Interviewer: What is the target?

Designer: A nuclear transport factor 2 family protein from Actinomycetospora, possibly just one domain of it. The binder is a 63-residue minibinder.

Interviewer: Here is the target sequence: MAHPNEQHVRDLYAAMARRDGRALAKALGPDTRWVVAGRGKLAGTYVGPDAIFDFWRRVAEESGGGLRLSLRDVLANDSRAVALVDVVGTRGEKTLEAPQLVVFEFDRGRVGEARFVYEDQAAYDAFWA

And the starting binder: MTKEESIRILKVFIDIVENASKDNKKEMDYAIKIFYNIQFDTKSTLTSKERVKGFKQRVKELE

Co-folded model of the target and the binder:
């Protein structure tokens, strides 16, 4: 049986893919933390919807729309989820093809935190350098 | 989640974890812990190696 928070994560990734800002805003709380790992240009912690939307805007700008995320699977319970995500992207002459994990915490039906964990940290650091 | 879906997610997770670089070990250990606790509906004090063994054993049981 799929946990409701599995569907919540699927809905979140679908909203990101179609750039549905209203749906994305509904998933976030005022203190939601978006923890982007690594040493790349966009690494850091983004707190709140405005900062998280600015992060997503910068991702689109820096990649020229050449980044594709594919949610392969998600496992969830009442408070947490782990999403398995394939990432394929281009950024100028750089390419990236490597999976990431995203660890979600939920807070009162919204994402409280998303923390990114890369299979190949060096590849992500190089791509976003 | 069907039996086949469960096998798939476990195998993909194991593959990611076993191919991961050591540069983000702390973050990866956290992900392993959370995935394990969800998969087995428990809190655990296991090492990451023990948790990965648990994932592999679950795959064997489902296959």
């Amino acid at each position: 049986m799929a946990h409701p928070n599995e569907q919540h994560v699927r809905d979140l990734y679908a909203a990101m893919a179609r750039r549905d800002g209203r749906a994305l805003a509904k998933a976030l709380g005022p203190d939601t933390r978006w923890v982007v790992a690594g040493r790349g240009k966009l690494a850091g912690t983004y707190v709140g919807p405005d900062a998280i939307f600015d992060f997503w805007r910068r991702v689109a700008e820096e990649s020229g729309g050449g980044l594709r995320l594919s949610l392969r699977d998600v496992l969830a319970n009442d408070s947490r989820a782990v999403a398995l995500v394939d990432v394929v992207g281009t950024r100028g002459e750089k390419t990236l093809e490597a999976p990431q994990l995203v660890v979600f915490e939920f807070d009162r039906g919204r994402v409280g935190e998303a923390r990114f964990v890369y299979e190949d940290q060096a590849a992500y650091d190089a791509f976003w350098a | 989640m069907t039996k086949e879906e469960s096998i798939r997610i476990l195998k993909v997770f194991i593959d990611i974890v076993e191919n991961a670089s050591k540069d983000n070990k702390k973050e990866m250990d956290y992900a392993i812990k959370i995935f394990y606790n969800i998969q087995f509906d428990t809190k655990s004090t296991l090492t990451s190696k023990e948790r990965v063994k648990g994932f592999k054993q679950r795959v064997k049981e489902l296959e």

Where is the site?

Designer: Mostly on the target's strands, where hydrophobic Leu75, Val82, Leu84, Leu101, Val103 and Val117 lie among charged Arg72, Asp73, Arg80 and Glu119. Two binder helices and their connecting loop cover it. Every structure and binding effect here is a computational prediction, not a measurement.

Interviewer: The starting binder is the current lead. True or false: Ile9Asn + Gln39His is predicted to bind about as well?

Designer: False; it comes out far worse. In the current lead, Ile9 rests against the target's Asp73, Val74, Leu75 and Leu84, while Gln39 grazes Leu75. The mutant has no reliable placement. Polar asparagine may suit that greasy patch poorly, but the edits can't be separated.

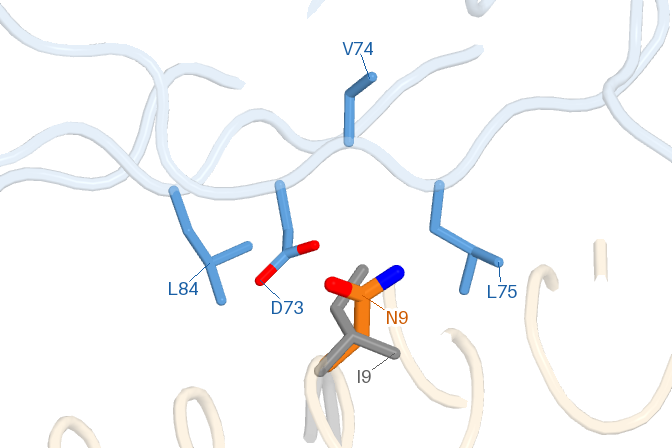
Ile9Asn overlaid on the earlier pose near Asp73, Val74, Leu75 and Leu84, with the old side chain gray, the new one orange and target residues blue. Each close-up shows one of several predicted models, with close polar atoms joined by dashes; some don't hold up in repeat predictions, and the text doesn't count them.

Interviewer: Does Ala31Tyr + Gln39Phe leave predicted binding better or worse?

Designer: Far worse. Both small contacts grow: Tyr31, in the second helix, meets the target's Leu101, Val103, Arg115 and Val117, and Phe39 meets Leu75. But the binder's Tyr30 and Ile34 lose Val103, and Tyr30 also loses Arg115. The added bulk may displace its neighbors.

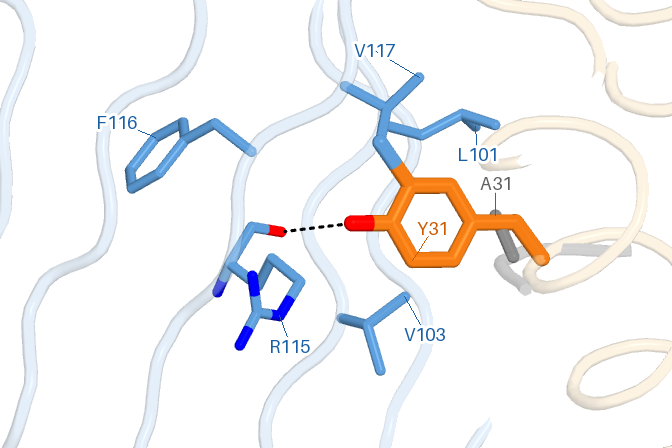
Ala31Tyr with the target's Leu101, Val103, Arg115 and Val117.

Interviewer: Would Glu27Gly + Ile34Val be expected to beat the current lead?

Designer: Probably not; it falls far short, with no dependable pose. Glu27 had lain against the target's Val117, and Ile34 against Arg80, Val82 and Val103. Both edits shrink side chains, and glycine may also loosen the second helix.

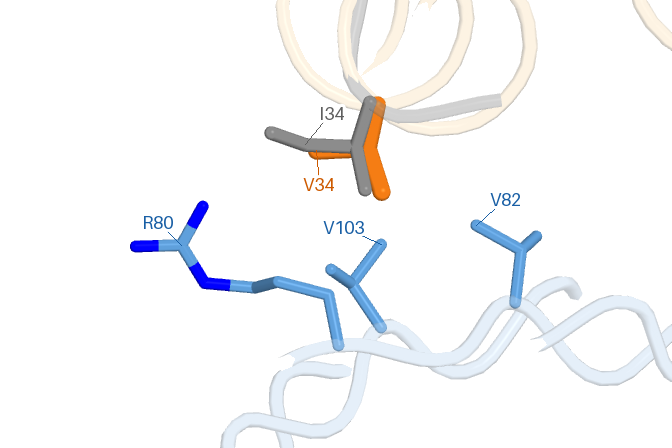
Ile34Val overlaid on the earlier pose, by the target's Arg80, Val82 and Val103.

Interviewer: With Tyr30Val + Ile38Leu, does the modelled binder become less sticky?

Designer: Yes, much less, and its position is uncertain. Tyr30 had covered the target's Val103 and Arg115, while Ile38 nestled among Leu75, Ala76, Asn77, Arg80 and Ala81. Valine has less reach and leucine branches differently, so either could spoil the fit.

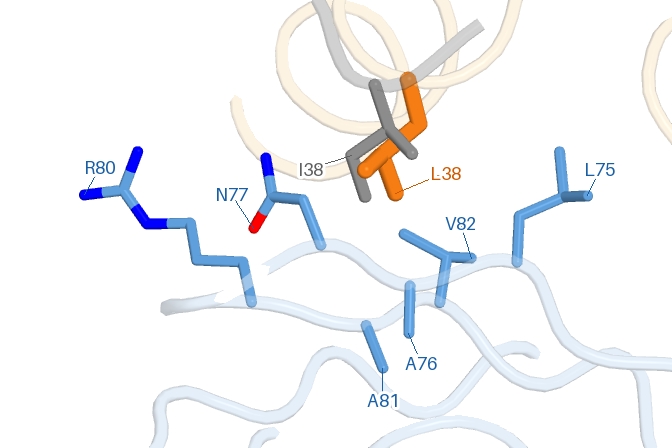
Ile38Leu beside the target's Leu75, Ala76, Asn77, Arg80 and Ala81.

Interviewer: With Ile9Ala + Ser21Ala, is the predicted complex more or less stable?

Designer: Much less stable, with no trustworthy pose. Alanine offers little of Ile9's hydrophobic surface. Loop residue Ser21 had a backbone-to-backbone hydrogen bond with the target's Glu119, which alanine could in principle keep. That makes position 9 my suspect, though it isn't isolated.

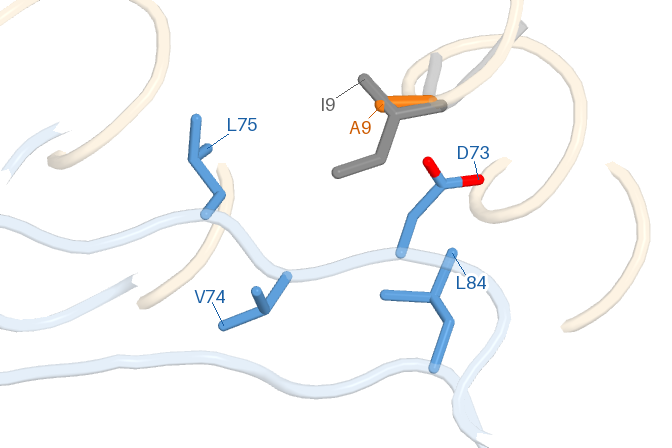
Ile9Ala overlaid on the earlier pose, by the target's Asp73, Val74, Leu75 and Leu84.

Interviewer: Would Phe35Tyr + Gln39Lys strengthen the computed grip?

Designer: Yes, and this mutant becomes the current lead. Tyr35 keeps phenylalanine's contacts with the target's Leu75 and Val82 and adds a hydrogen bond to Asp73, although the binder's Arg8 loses its salt bridge there. Lys39 lies more fully against Leu75, plausibly through its long carbon stem. This pair alone can't show which edit helps.

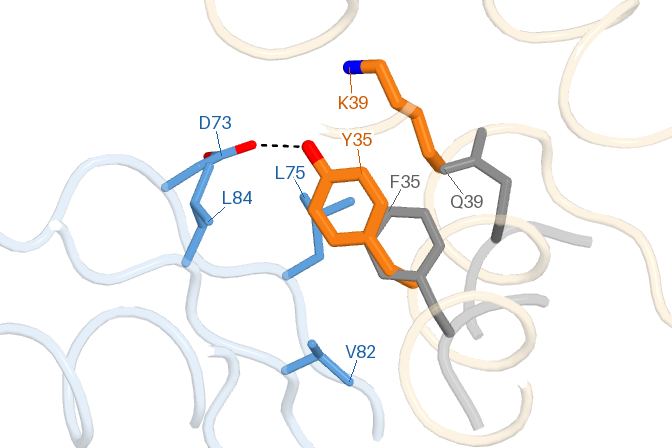
Phe35Tyr + Gln39Lys with the target's Asp73, Leu75, Val82 and Leu84.

Interviewer: True or false: Glu27Ser + Tyr35Ile about matches the current lead in predicted binding?

Designer: False; it is worse, and the binder sits differently. Ser27 leaves the target's Val117 and hydrogen bonds to Asp73, while Ile35 leaves Asp73, Leu75 and Val82 for Leu101. The old side chains may have helped hold the orientation.

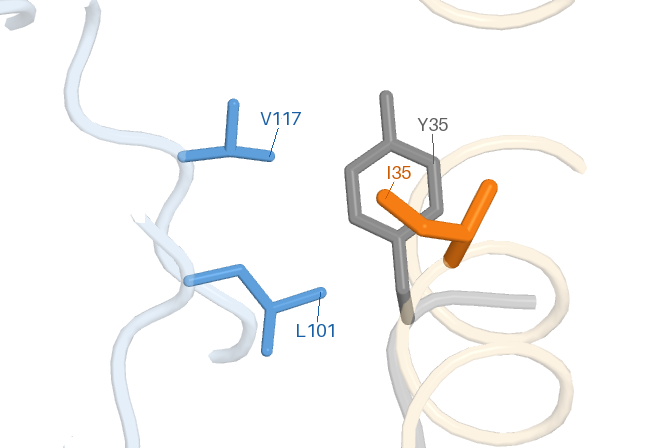
Tyr35Ile near the target's Leu101 and Val117, with the old binder overlaid on the new pose.

Interviewer: Is Phe13Leu + Asp15Pro predicted to bind better or worse?

Designer: Far worse. In the first helix, Leu13 keeps the target's Leu84 but loses Leu101. Pro15 removes a like-charge encounter with the target's Glu119, but makes no steady contact and, lacking a backbone NH, may disrupt the helix.

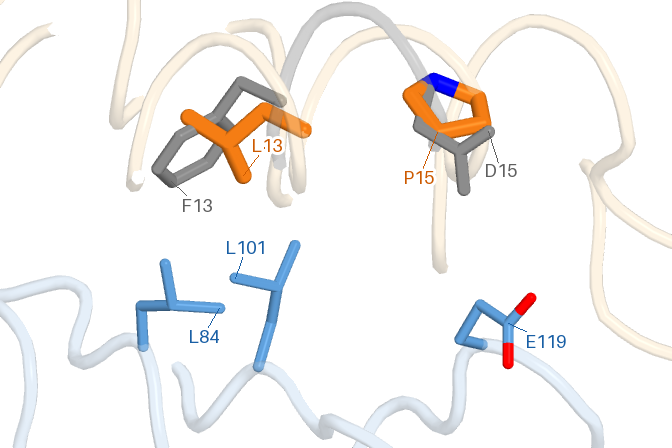
Phe13Leu + Asp15Pro with the target's Leu84, Leu101 and Glu119.

Interviewer: If built, would Phe13Glu + Ile16Met be expected to outdo the current lead?

Designer: Probably not; it falls short. Met16 extends beyond the target's Glu119 to Pro99, Gln100 and Leu101, but Glu13 only brushes Leu84 and Leu101, and the binder's Met28 loses Leu101 and Tyr118. A carboxylate is probably a poor substitute for a ring over those leucines.

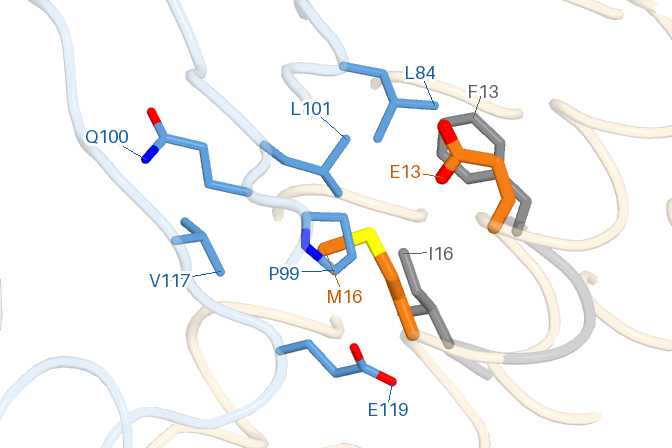
Phe13Glu + Ile16Met with the target's Leu84, Pro99, Gln100, Leu101 and Glu119.

Interviewer: Does Glu5Asp + Met28Gln make the binder less sticky in the predictions?

Designer: Yes, far less, with no convincing pose. Glu5 had a salt bridge to the target's Arg72, which shorter aspartate may struggle to reach. Met28, in the second helix, lay against Leu101, Val117, Tyr118 and Glu119, and glutamine brings polarity to that largely hydrophobic spot.

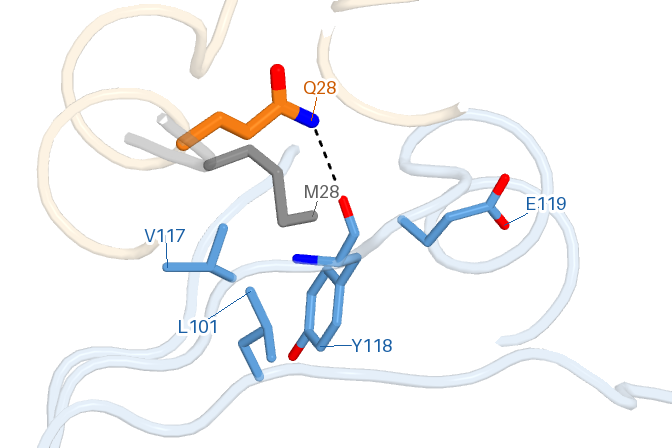
Met28Gln with the target's Leu101, Val117, Tyr118 and Glu119.

Interviewer: Would Val12Arg + Tyr30His make the modelled complex more or less stable?

Designer: More stable, so it becomes the current lead. Arg12, in the first helix, keeps valine's contact with the target's Leu84 and adds a salt bridge to Asp86, despite nearing positive Arg72. His30 gives up tyrosine's hydrogen bond to the target's Arg80 and hardly reaches it. Arginine's greasy stem and charged tip could explain the gain, but both edits go forward untested alone.

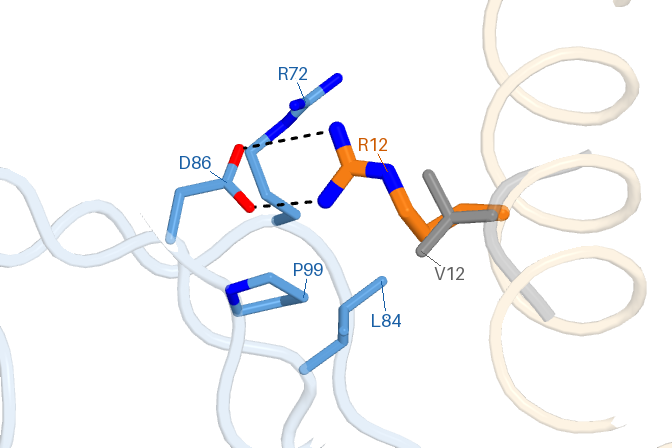
Val12Arg with the target's Arg72, Leu84, Asp86 and Pro99.

Interviewer: Is Tyr35Leu expected to strengthen the grip?

Designer: No, it weakens it. Leu35 still touches the target's Leu75 and Val82 but loses Asp73, and the binder's Ile9 and Arg12 slip off Leu84. Arg12 gains a salt bridge to Asp73, evidently not enough. The loss could reflect the missing ring or the missing hydroxyl.

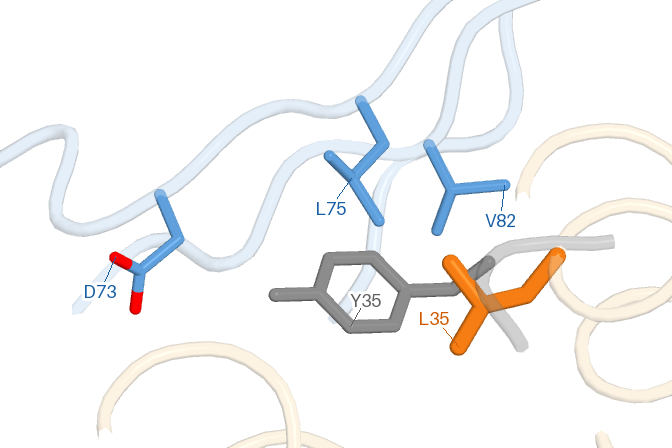
Tyr35Leu with the target's Asp73, Leu75 and Val82.

Interviewer: True or false: Glu27Leu + Ala31Glu leaves predicted binding about the same?

Designer: False; it is far worse, and the pose is unresolved. Glu27 had touched the target's Val117, and Ala31 its Leu101. Leucine seems reasonable beside valine, so I suspect the larger, charged Glu31 in a tight hydrophobic space.

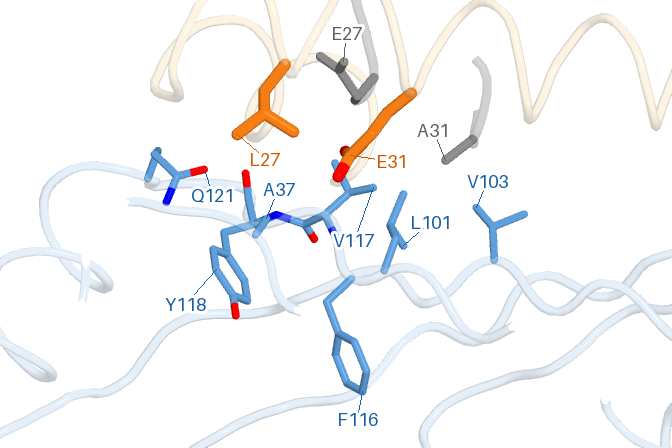
Glu27Leu + Ala31Glu overlaid on the earlier pose, near the target's Leu101, Val103 and Val117.

Interviewer: Better or worse computed binding with Tyr35Gln?

Designer: Far worse, with no reliable placement. Glutamine could in principle hydrogen bond to the target's Asp73, but offers Leu75 and Val82 no broad hydrophobic face. Since leucine costs less, nonpolar coverage seems important here.

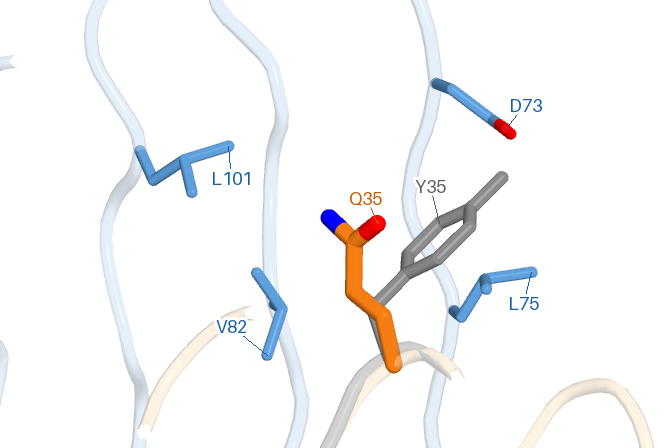
Tyr35Gln with the target's Asp73, Leu75, Val82 and Leu101.

Interviewer: Would Ile9Tyr + Ile16Arg be predicted to beat the current lead?

Designer: Probably not; it falls far short. Tyr9 leaves the target's Asp73, reaches Pro99 and hydrogen bonds to Asp86. Arg16 keeps contact with Glu119 and adds a hydrogen bond to its backbone. Meanwhile the binder's Arg12 loses Leu84 and its Asp86 salt bridge, so the new bonds may come at a neighbor's expense.

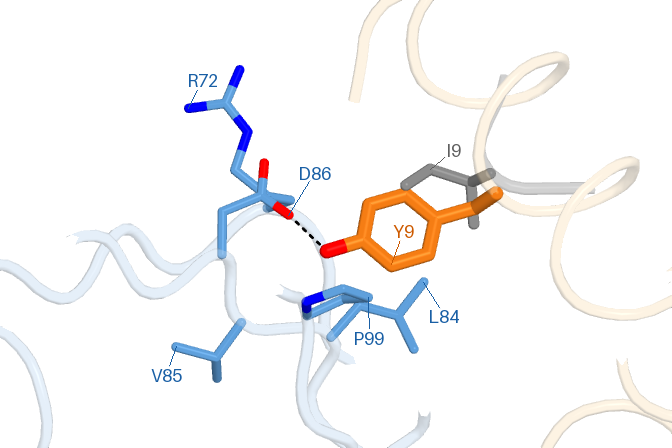
Ile9Tyr near the target's Arg72, Leu84, Asp86 and Pro99, with the old binder overlaid on the new pose.

Interviewer: With Tyr35Phe, is the binder predicted to be less sticky?

Designer: No, stickier, and this is now the current lead. The ring stays on the target's Leu75 and Val82. The hydrogen bond to Asp73 goes, but the binder's Arg8 regains its salt bridge there and Ile9 regains Leu75. So the ring appears to matter, while the hydroxyl may compete for Asp73. It also suggests Gln39Lys drove the earlier paired gain, though the background has since changed.

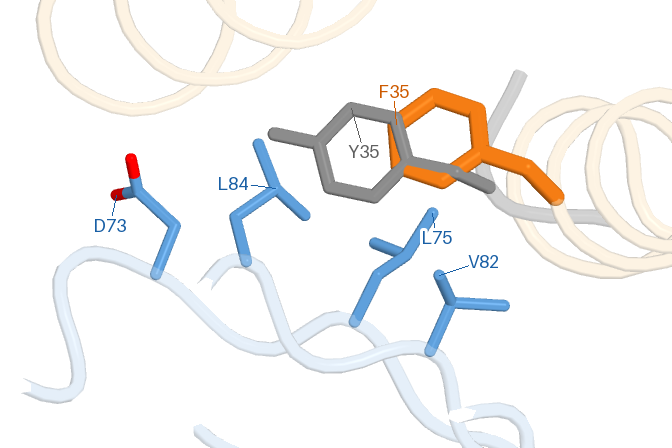
Tyr35Phe with the target's Asp73, Leu75, Val82 and Leu84.

Interviewer: Is the computed complex more or less stable with Ala31Val + Phe35Glu?

Designer: Much less stable, with no credible pose. Glu35 would put a negative charge by the target's Leu75 and Val82, close to acidic Asp73. Ala31 had only skimmed Val82, Leu101, Val103 and Val117, and valine's effect there can't be separated out.

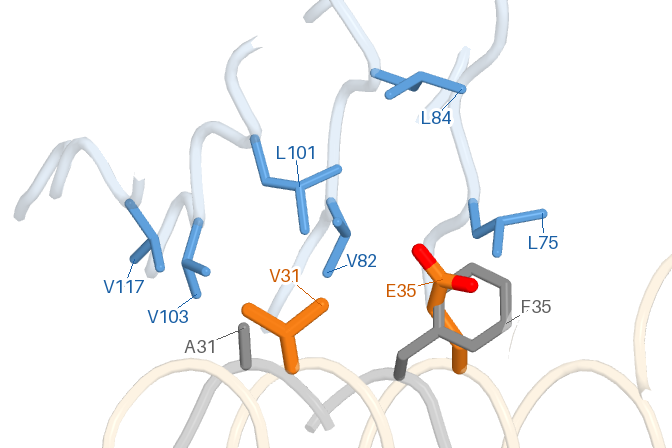
Ala31Val + Phe35Glu with the target's Leu75, Val82, Leu84, Leu101, Val103 and Val117.

Interviewer: Would Met28Phe + Lys39Tyr tighten the predicted grip?

Designer: No, it weakens it. Phe28 keeps the target's Leu101 and Val117 and adds Tyr118 and Glu119, while Tyr39 touches Leu75 as lysine did. These contacts don't explain the drop.

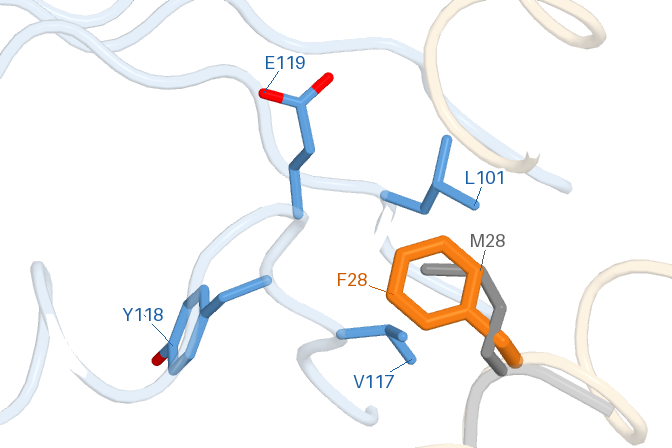
Met28Phe with the target's Leu101, Val117, Tyr118 and Glu119.

Interviewer: Which design is best overall?

Designer: The one carrying Val12Arg + Tyr30His + Gln39Lys, with Phe35 restored. Its predicted binding is far better than the starting binder's, and its interface is modelled with confidence.

Its sequence is: MTKEESIRILKRFIDIVENASKDNKKEMDHAIKIFYNIKFDTKSTLTSKERVKGFKQRVKELE

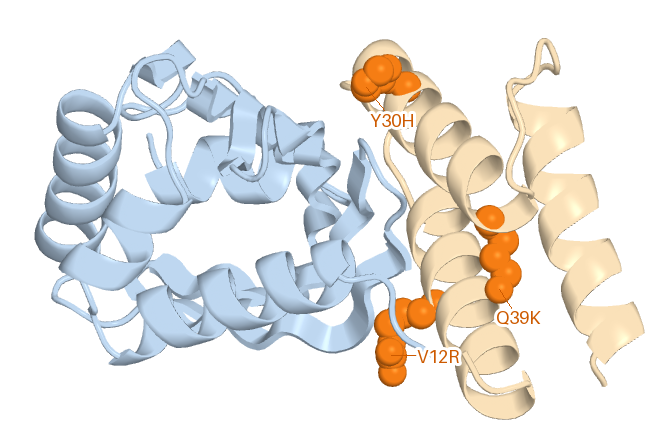
The whole final complex, with the target pale blue, the binder pale orange and side chains that differ from the start as orange spheres.

Interviewer: What does this target want from a binder?

Designer: The predictions favor hydrophobic coverage of the strands: the binder's Ile9, Phe13 and Ile16 from one helix, and Met28, Ile34, Phe35 and Ile38 from the other. Evidence is clearest at position 35, where phenylalanine beats tyrosine, leucine trails tyrosine and glutamine is far behind. Other preferences rest on paired edits.

Around that core, they favor long, positive side chains, with the binder's Arg8 and Arg12 pairing with the target's Asp73 in the final model and Lys39 lying on Leu75. The binder's loop residues Ser21 and Asn24 hydrogen bond to the backbone of the target's Glu119 and Tyr118, respectively.

They argue against shrinking core side chains or making them polar, enlarging Ala31, and putting proline or glycine in the helices. They also warn against adding a contact that costs a neighboring residue its own.